Redesigning a minibinder against the endoribonuclease YbeY

Our target was YbeY, a bacterial endoribonuclease, and the binder was a minibinder of 93 residues. Everything here, structures and verdicts alike, was computed; nothing was measured, so whether any of these proteins really binds is unknown.

Target sequence: MEILVKSRVKGEGLKPSLVRRVAKKVLETEGYREVQVSILFCSDPYIKRLNKEYREVDTSTDVLAFSMHEGRFPKVHPEILGDVVISLETASCQARRFRHSLDEEIALLVVHGILHLLGYDHLKKKDKELMRRKEKEILRVISRKVRK
Starting design: EKDSLFFSAEAYYKAAKKKLKEFKKDKKGLSPDERDDLKAVIKKLAVPIELSSYDDEDAEKAPEILEEALGAKNKAELIEGLEELIKLFEKLR

Here is the predicted structure of the unmutated complex.
Amino acid sequence: MEILVKSRVKGEGLKPSLVRRVAKKVLETEGYREVQVSILFCSDPYIKRLNKEYREVDTSTDVLAFSMHEGRFPKVHPEILGDVVISLETASCQARRFRHSLDEEIALLVVHGILHLLGYDHLKKKDKELMRRKEKEILRVISRKVRK
Amino acid sequence: EKDSLFFSAEAYYKAAKKKLKEFKKDKKGLSPDERDDLKAVIKKLAVPIELSSYDDEDAEKAPEILEEALGAKNKAELIEGLEELIKLFEKLR
């Protein structure tokens, strides 16, 4: 299992090892083992531009997922799931708003993005509830590991 | 991880080159499905090229090529758009 983590911004609180650990845990929990995912952290303006350019939605967002298996493209590389883009600024803001650590909020956004790559669609009520339950369970596990 | 290409970039590049060869061999015009497939290939390749780019100027080229290709009126213009993306990816390698 390979998780590429890249950042276009200097994120003082960003821990690539945590991001990889969270992503691996989500994927393992969902029954995936030999897969590849790329994760990009960026600014709010950058992710908003991507959302407008590629999703045709002119609104702010915290996470974008670009699934390799979405649409009409042939399944040439079943091991490559796709790309996740996360606003580090939004993660920091939400951590303060919800009184979460930055680590917990980044983990939540990583889980959310991975579930989107796997085909969960938050616009469907059933998937939205399932996604929330999976996010909560993974955060609970990660929070225990973070404690001293 | 600096200078690393996204896993999807190499995969879409290989698929795009294969599709390009197939479409160039076929002298027929594009069916609606073939046109949609080619536009989908162009869009699928443009995303990881932008995400993998360090230079904002190079990153902006991918969505510009996509926008022009989505407005393409014929096979030749779509092929040109795909060729431009392939060249842009090869610059990143």
């Amino acid at each position: 299992m390979e998780i590429l983590v890249k950042s276009r911004v200097k994120g003082e609180g960003l821990k690539p090892s945590l991001v990889r650990r969270v992503a691996k845990k989500v994927l393992e929990t969902e029954g995936y083992r030999e897969v590849q995912v790329s994760i990009l952290f960026c600014s709010d303006p950058y992710i908003k531009r991507l959302n407008k350019e590629y999703r045709e939605v002119d609104t702010s967002t915290d996470v974008l997922a670009f699934s390799m298996h979405e649409g009409r493209f042939p399944k040439v590389h079943p091991e490559i799931l796709g790309d996740v883009v996360i606003s580090l600024e939004t993660a920091s803001c939400q951590a303060r708003r919800f009184r979460h650590s930055l680590d917990e909020e980044i983990a939540l956004l990583v889980v959310h993005g991975i579930l989107h790559l796997l085909g969960y669609d938050h616009l469907k009520k059933k998937d939205k509830e399932l996604m929330r339950r999976k996010e909560k369970e993974i955060l609970r596990v990660i929070s225990r590991k973070v404690r001293k | 991880e600096k200078d690393s290409l996204f896993f999807s970039a190499e995969a879409y590049y290989k698929a795009a080159k294969k599709k390009l060869k197939e479409f160039k061999k076929d002298k027929k015009g594009l069916s609606p499905d073939e046109r949609d497939d080619l536009k989908a290939v162009i869009k699928k390749l443009a995303v990881p090229i932008e995400l993998s780019s360090y230079d904002d100027e190079d990153a902006e080229k991918a969505p510009e090529i996509l926008e022009e290709a989505l407005g393409a009126k014929n096979k030749a213009e779509l092929i040109e758009g795909l060729e431009e993306l392939i060249k842009l990816f090869e610059k990143l390698r």

The starting design sat on the target with three helices and the loops around them. Near its front end, binder F6 rested against target L4, K6, S38, L40 and D83, with F7 beside it. Helix 2 ran across the middle: D33 and D37 formed salt bridges with target R72, V41 met F73, V47 met Y54 and F66, and E50 paired with R49. Helix 3 closed the edge, with D56 paired to target R8. Each mutant below was compared with the reference, meaning the best design so far, and replaced it only if it was predicted to bind better.

1. The first mutant carried F6→P in the front loop, E50→K in helix 2 and Y54→T in the following loop. It was likely much looser than the reference, by prediction, so the reference stayed. Before, F6 covered a greasy patch, E50 paired with target R49, and Y54 only grazed K6 and R8. The mutant's modelled pose was too uncertain to read new contacts. My inference is that lysine hurt at 50, since it put a positive charge where R49 had enjoyed a negative one.

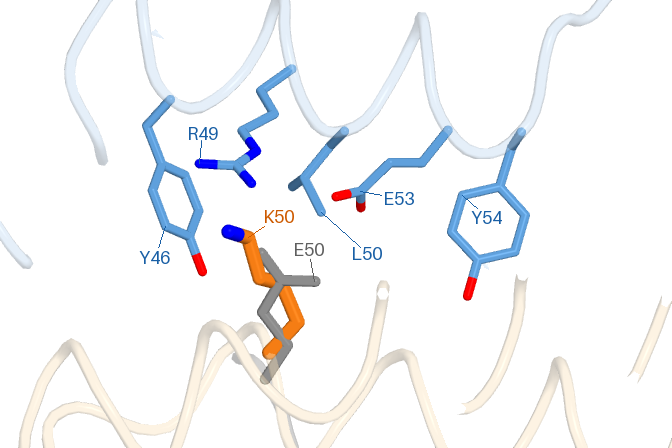
Close-up of E50→K, with the old side chain in gray, the new one in orange and target residues Y46, R49, L50, E53 and Y54 in blue. These views use one predicted model apiece and draw its polar contacts as dashes; some don't hold up in repeat predictions, and the text doesn't count them.

2. The next mutant combined Y12→F in helix 1 with K44→R and V47→S in helix 2. Relative to the reference, it was predicted to bind far worse, and it was dropped. F12 kept the old contacts with target M68 and F73. At 44, the side chain's hydrogen bond moved from the backbone of target E70 to that of F66. S47 still touched Y54 but lost F66, and the salt bridge from D33 to R72 disappeared too. Serine, small and polar, was perhaps a poor match for greasy F66.

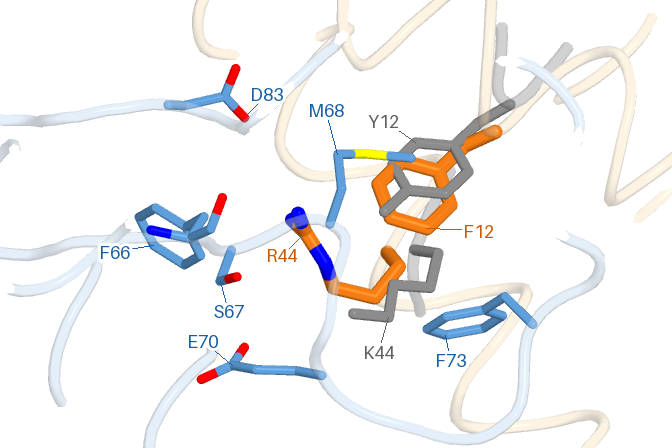
Close-up of K44→R and Y12→F, with target residues F66, S67, M68, E70, F73 and D83.

3. Here the replacements were P32→K, K44→M and E50→V, all in helix 2. Together they were predicted to render the binder far less sticky toward the target, and the reference held. P32 had no steady partner to lose. K44 had bonded to the backbone of target E70 and lain against F73, while E50 had its salt bridge with R49. The new pose was again too uncertain to interpret. Valine carries no charge, so losing the partner for R49 is a plausible part of the cost.

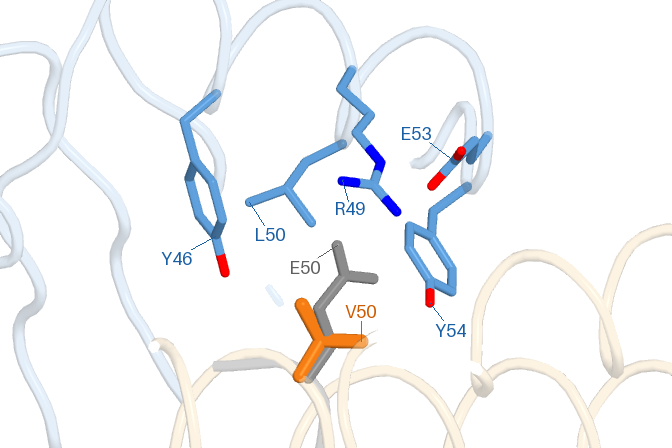
Close-up of E50→V, with target residues Y46, R49, L50, E53 and Y54.

4. This mutant held D37→N and L51→F in helix 2, plus Y54→H in the loop after it. A note on the trio: it was predicted to weaken affinity for the target badly, so nothing was carried forward. D37 had formed a salt bridge with target R72, L51 had nestled among L50, F66, D83 and V85, and Y54 had made only light contact. No dependable pose came back. Asparagine is neutral, so it could not have replaced the charge pairing with R72, which may explain some of the loss.

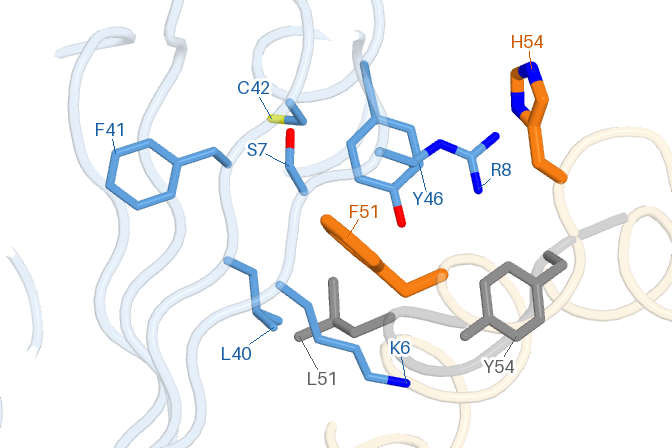
Close-up of L51→F and Y54→H, with target residues K6, S7, R8, L40, F41, C42 and Y46.

5. Next came E1→V at the front end, Y54→D in the loop and D56→W at helix 3. The way I see it, this set was a predicted loss for binding, and the reference stayed. D54 gained a salt bridge with target K6, but W56 gave up the one with R8, lying against R8 and Y46 instead. V1 lost a faint touch on K6, and the backbone hydrogen bond from F7 to S38 vanished. Perhaps the new charge pair did not repay the lost ones.

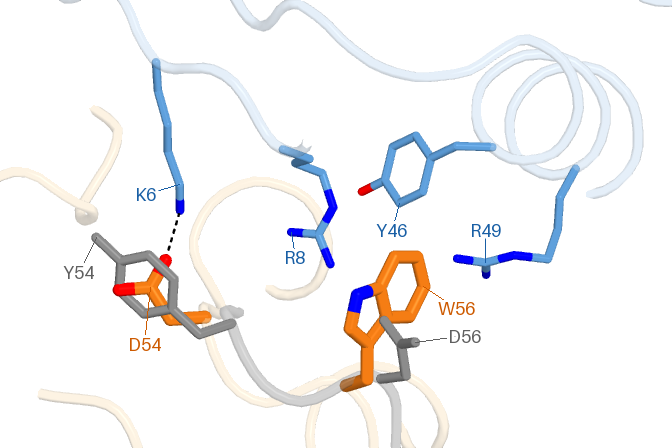
Close-up of Y54→D and D56→W, with target residues K6, R8, Y46 and R49.

6. This mutant had K14→E and A15→I in helix 1, and P48→E in helix 2. It was likely tighter than the reference, by prediction, and became the new reference. Position 14 touched nothing steadily before or after. I15 left target F73 for V76, while A40 picked up F73. E48 sat close to D83, a like charge, which ought not to help. The larger, greasier side chain at 15 is my best guess at a benefit, though the three changes were never separated.

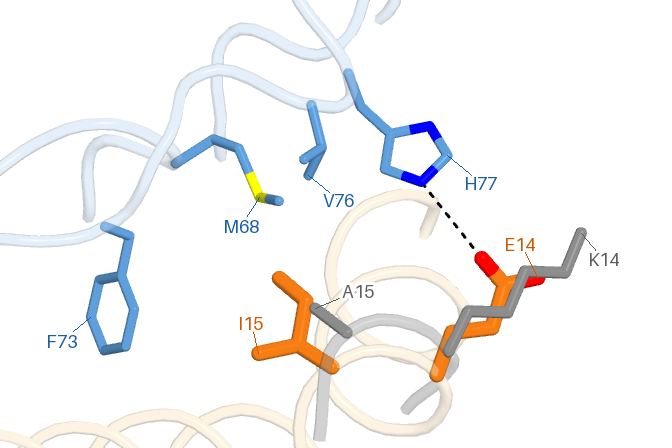
Close-up of A15→I and K14→E, with target residues M68, F73, V76 and H77.

7. Against that new reference, helix 2 took D36→W, V47→F and E50→L. Relative to the reference, the mutant was predicted to bind worse, and it was set aside. W36 lay against target R72, which D36 had only grazed, and F47 kept Y54 and F66 while adding L50. L50 of the binder, however, lost the salt bridge with R49 and the hydrogen bonds to Y46 and Y54. The extra bulk probably did not make up for the missing charge.

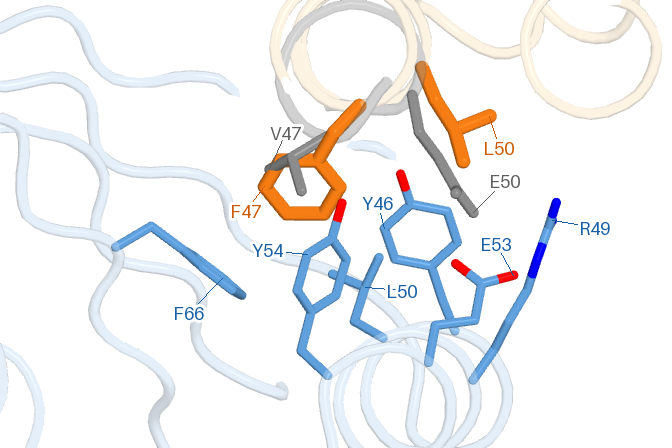
Close-up of E50→L and V47→F, with target residues Y46, R49, L50, E53, Y54 and F66.

8. The replacements now were K2→Q and L5→E in the front loop and P63→K in helix 3. They were predicted to leave the binder less sticky toward the target, so the reference stood. Yet K63 kept its contact with target E53 and added a salt bridge to it. E5 brushed L4 just as L5 had, and Q2 lost only a slight touch on K6. These contacts do not explain the result.

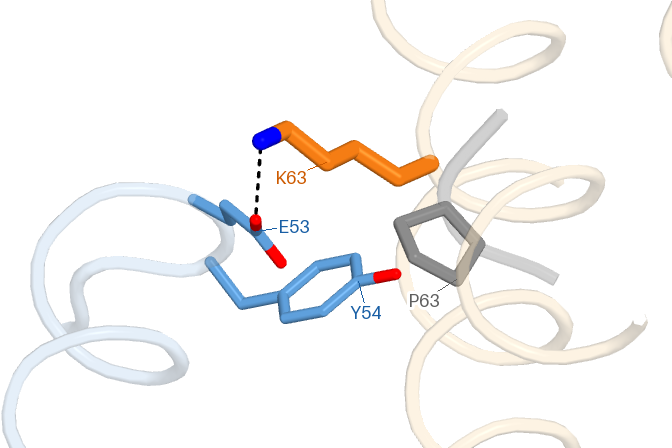
Close-up of P63→K, with target residues E53 and Y54.

9. This mutant brought V47→L in helix 2, with P63→R and L66→Y in helix 3. My note on it: predicted to improve affinity for the target, and so adopted as the reference. L47 kept target Y54 and F66, and Y66 kept Y54. R63 reached both E53 and R49, though R49 shares its charge. A modest increase in greasy bulk at 47 may have helped against F66, but no variant isolated it from its companions.

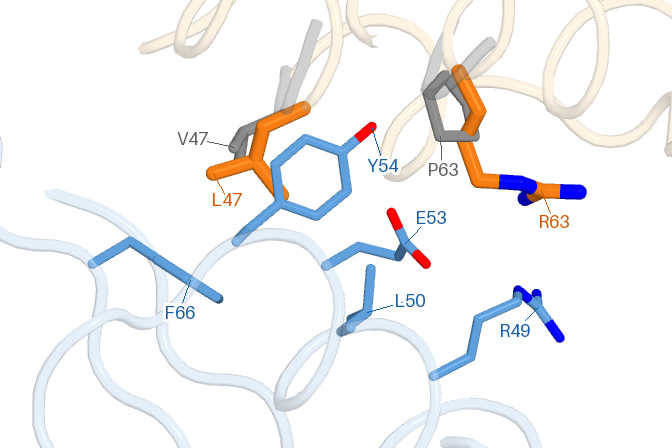
Close-up of V47→L and P63→R, with target residues R49, L50, E53, Y54 and F66.

10. Here we had E1→K and F6→W at the front end, with K43→R in helix 2. The way I see it, that was a predicted loss for binding, and the reference did not change. W6 kept target L4, K6, S38 and L40, gained I39 and lost D83. R43 kept its hydrogen bond to the backbone of Y54 but not the salt bridge with E56. Backbone hydrogen bonds from F7 to S38 and D33 to R72 also went. Tryptophan may simply have been too large for this spot.

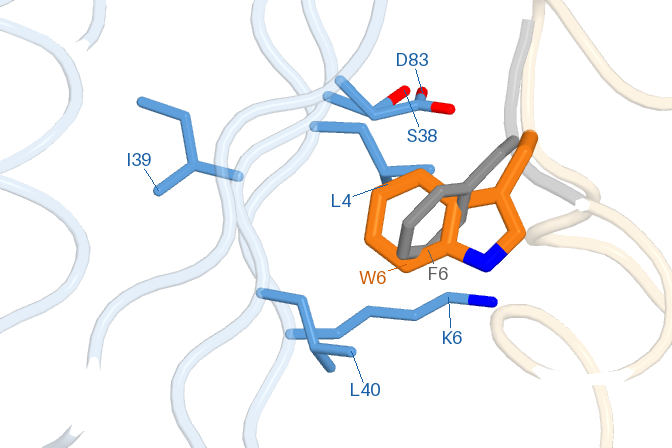
Close-up of F6→W, with target residues L4, K6, S38, I39, L40 and D83.

11. This one joined F7→L in helix 1, K44→L in helix 2 and E67→Y in helix 3. It was likely looser than the reference, by prediction, and was not kept. L7 still met target E2, Q36 and I80, but lost L4, V37 and the backbone hydrogen bond to S38. L44 kept F73 and lost its salt bridge with E70. Y67 did better, trading a like-charge clash with E53 for a hydrogen bond and close contact. The contacts pull both ways and single out no culprit.

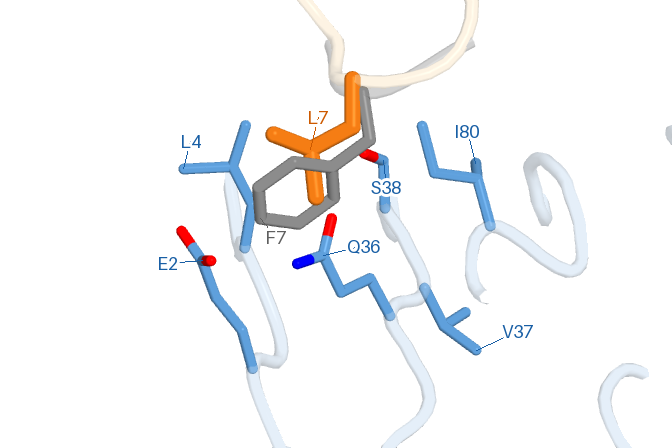
Close-up of F7→L, with target residues E2, L4, Q36, V37, S38 and I80.

12. Next were E1→N at the front end, F7→P in helix 1 and A40→E in helix 2. Relative to the reference, this mutant was predicted to bind better, and it took over as the reference. P7 kept only target Q36 and I80, so position 7 lost contacts. E40 settled against G71, R72 and F73, and its side chain hydrogen-bonded to the backbone of R72. K19 and D37 gained F73, while K44 lost it along with E70. An acidic side chain beside positive R72 is a sensible candidate for the gain.

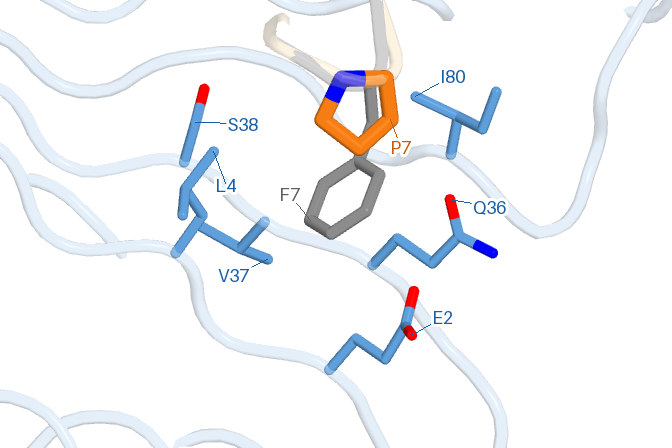
Close-up of F7→P, with target residues E2, L4, Q36, V37, S38 and I80.

13. The replacements here were S8→A in helix 1, with D36→L and A46→S in helix 2. The mutant was predicted to be about as sticky toward the target as before, so the reference stayed. A8 lost the hydrogen bond to target D83. L36 lay against R72 just as D36 had. S46 gained a hydrogen bond to Y54, which A46 had only grazed. That gain may have offset the loss at 8.

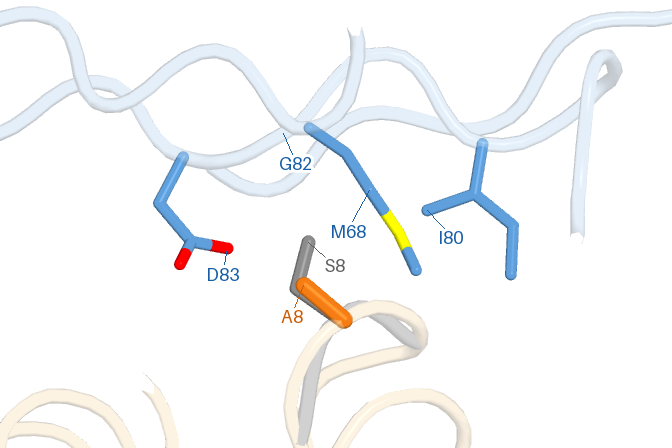
Close-up of S8→A, with target residues M68, I80, G82 and D83.

14. This mutant carried F6→G in the front loop, and D37→G and L47→R in helix 2. On record, it was predicted to weaken affinity for the target, and the reference held. G6 kept only a light touch on target L4. G37 lost the salt bridge with R72, though E40 formed one there. R47 still reached Y54 and F66. Glycine has no side chain to cover the patch F6 had filled, which probably cost something.

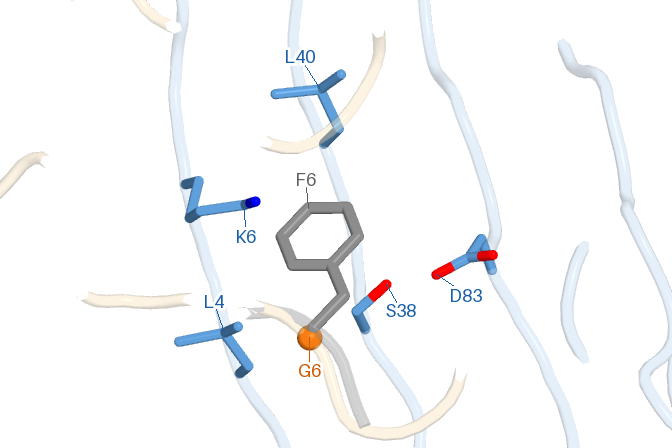
Close-up of F6→G, with target residues L4, K6, S38, L40 and D83.

15. Helix 2 then took D36→L, A46→S and E48→S. The way I see it, this was a predicted non-event for binding, and the reference remained. L36 again kept target R72, and S46 again bonded to Y54. S48 no longer sat near D83, a like charge for the old glutamate. Relieving that repulsion seems to have been worth little.

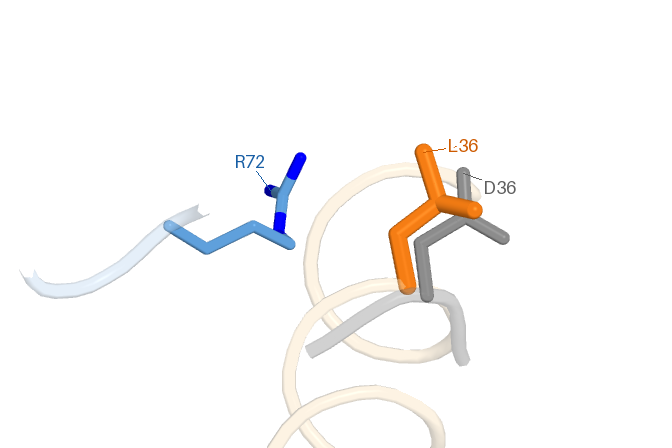
Close-up of D36→L, with target residue R72.

16. This mutant had A11→L and K19→R in helix 1, and D37→W in helix 2. It was likely far looser than the reference, by prediction, and was rejected. L11 held on to target M68 and H77, but R19 lost F73. W37 kept F73 and gave up the salt bridge with R72. Nearby, I15 lost V76 and D36 lost R72. Tryptophan cannot supply the negative charge that R72 had, a likely part of the damage.

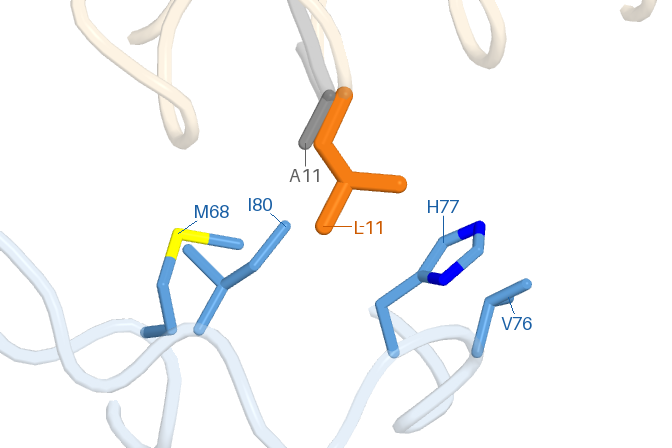
Close-up of A11→L, with target residues M68, V76, H77 and I80.

17. Here K2→Y sat in the front loop, K43→F in helix 2 and S53→E in the loop after it. Relative to the reference, the mutant was predicted to bind worse, and the reference stood. Y2 found new contacts with target V5, K6 and P16. F43 stayed against Y54 but lost the side chain's hydrogen bond to that residue's backbone, a bond phenylalanine cannot make. E53 lost its backbone hydrogen bond to R8.

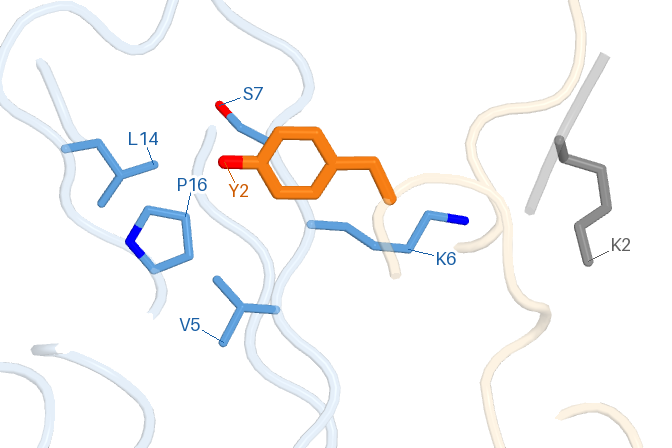
Close-up of K2→Y, with the old binder laid onto the new pose and target residues V5, K6, S7, L14 and P16.

The overall best was therefore the twelfth mutant, predicted to bind far better than the starting design.

Final design: NKDSLFPSAEAYYEIAKKKLKEFKKDKKGLSPDERDDLKEVIKKLALEIELSSYDDEDAEKAREIYEEALGAKNKAELIEGLEELIKLFEKLR

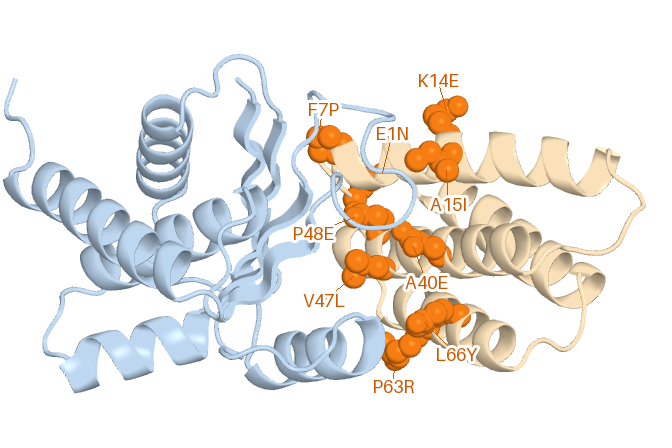
The whole final complex, with the target in pale blue, the binder in pale orange and the side chains that differ from the start as orange spheres.

So what does this target want from a binder? The predictions favor acidic side chains facing its arginines: D37 toward R72 and E50 toward R49. Every replacement tried at either position came with a predicted loss, though always in company. E40, also near R72, arrived with a predicted gain. At 6, they favor keeping phenylalanine on the patch around L4 and L40; proline, tryptophan and glycine all came with predicted losses, again in mixed sets. At 47, facing Y54 and F66, a mid-sized greasy side chain looks best: leucine came with a predicted gain, while serine, phenylalanine and arginine came with losses. Lysine at 43, bonding to the backbone of Y54, also looks worth keeping. Positions 36 and 46 look tolerant, since leucine and serine there twice changed little. Position 7 stays open: proline came with a gain and leucine with a loss. Above all, avoid stripping charge from 37 or 50, and don't count on added contacts alone to mean tighter predicted binding.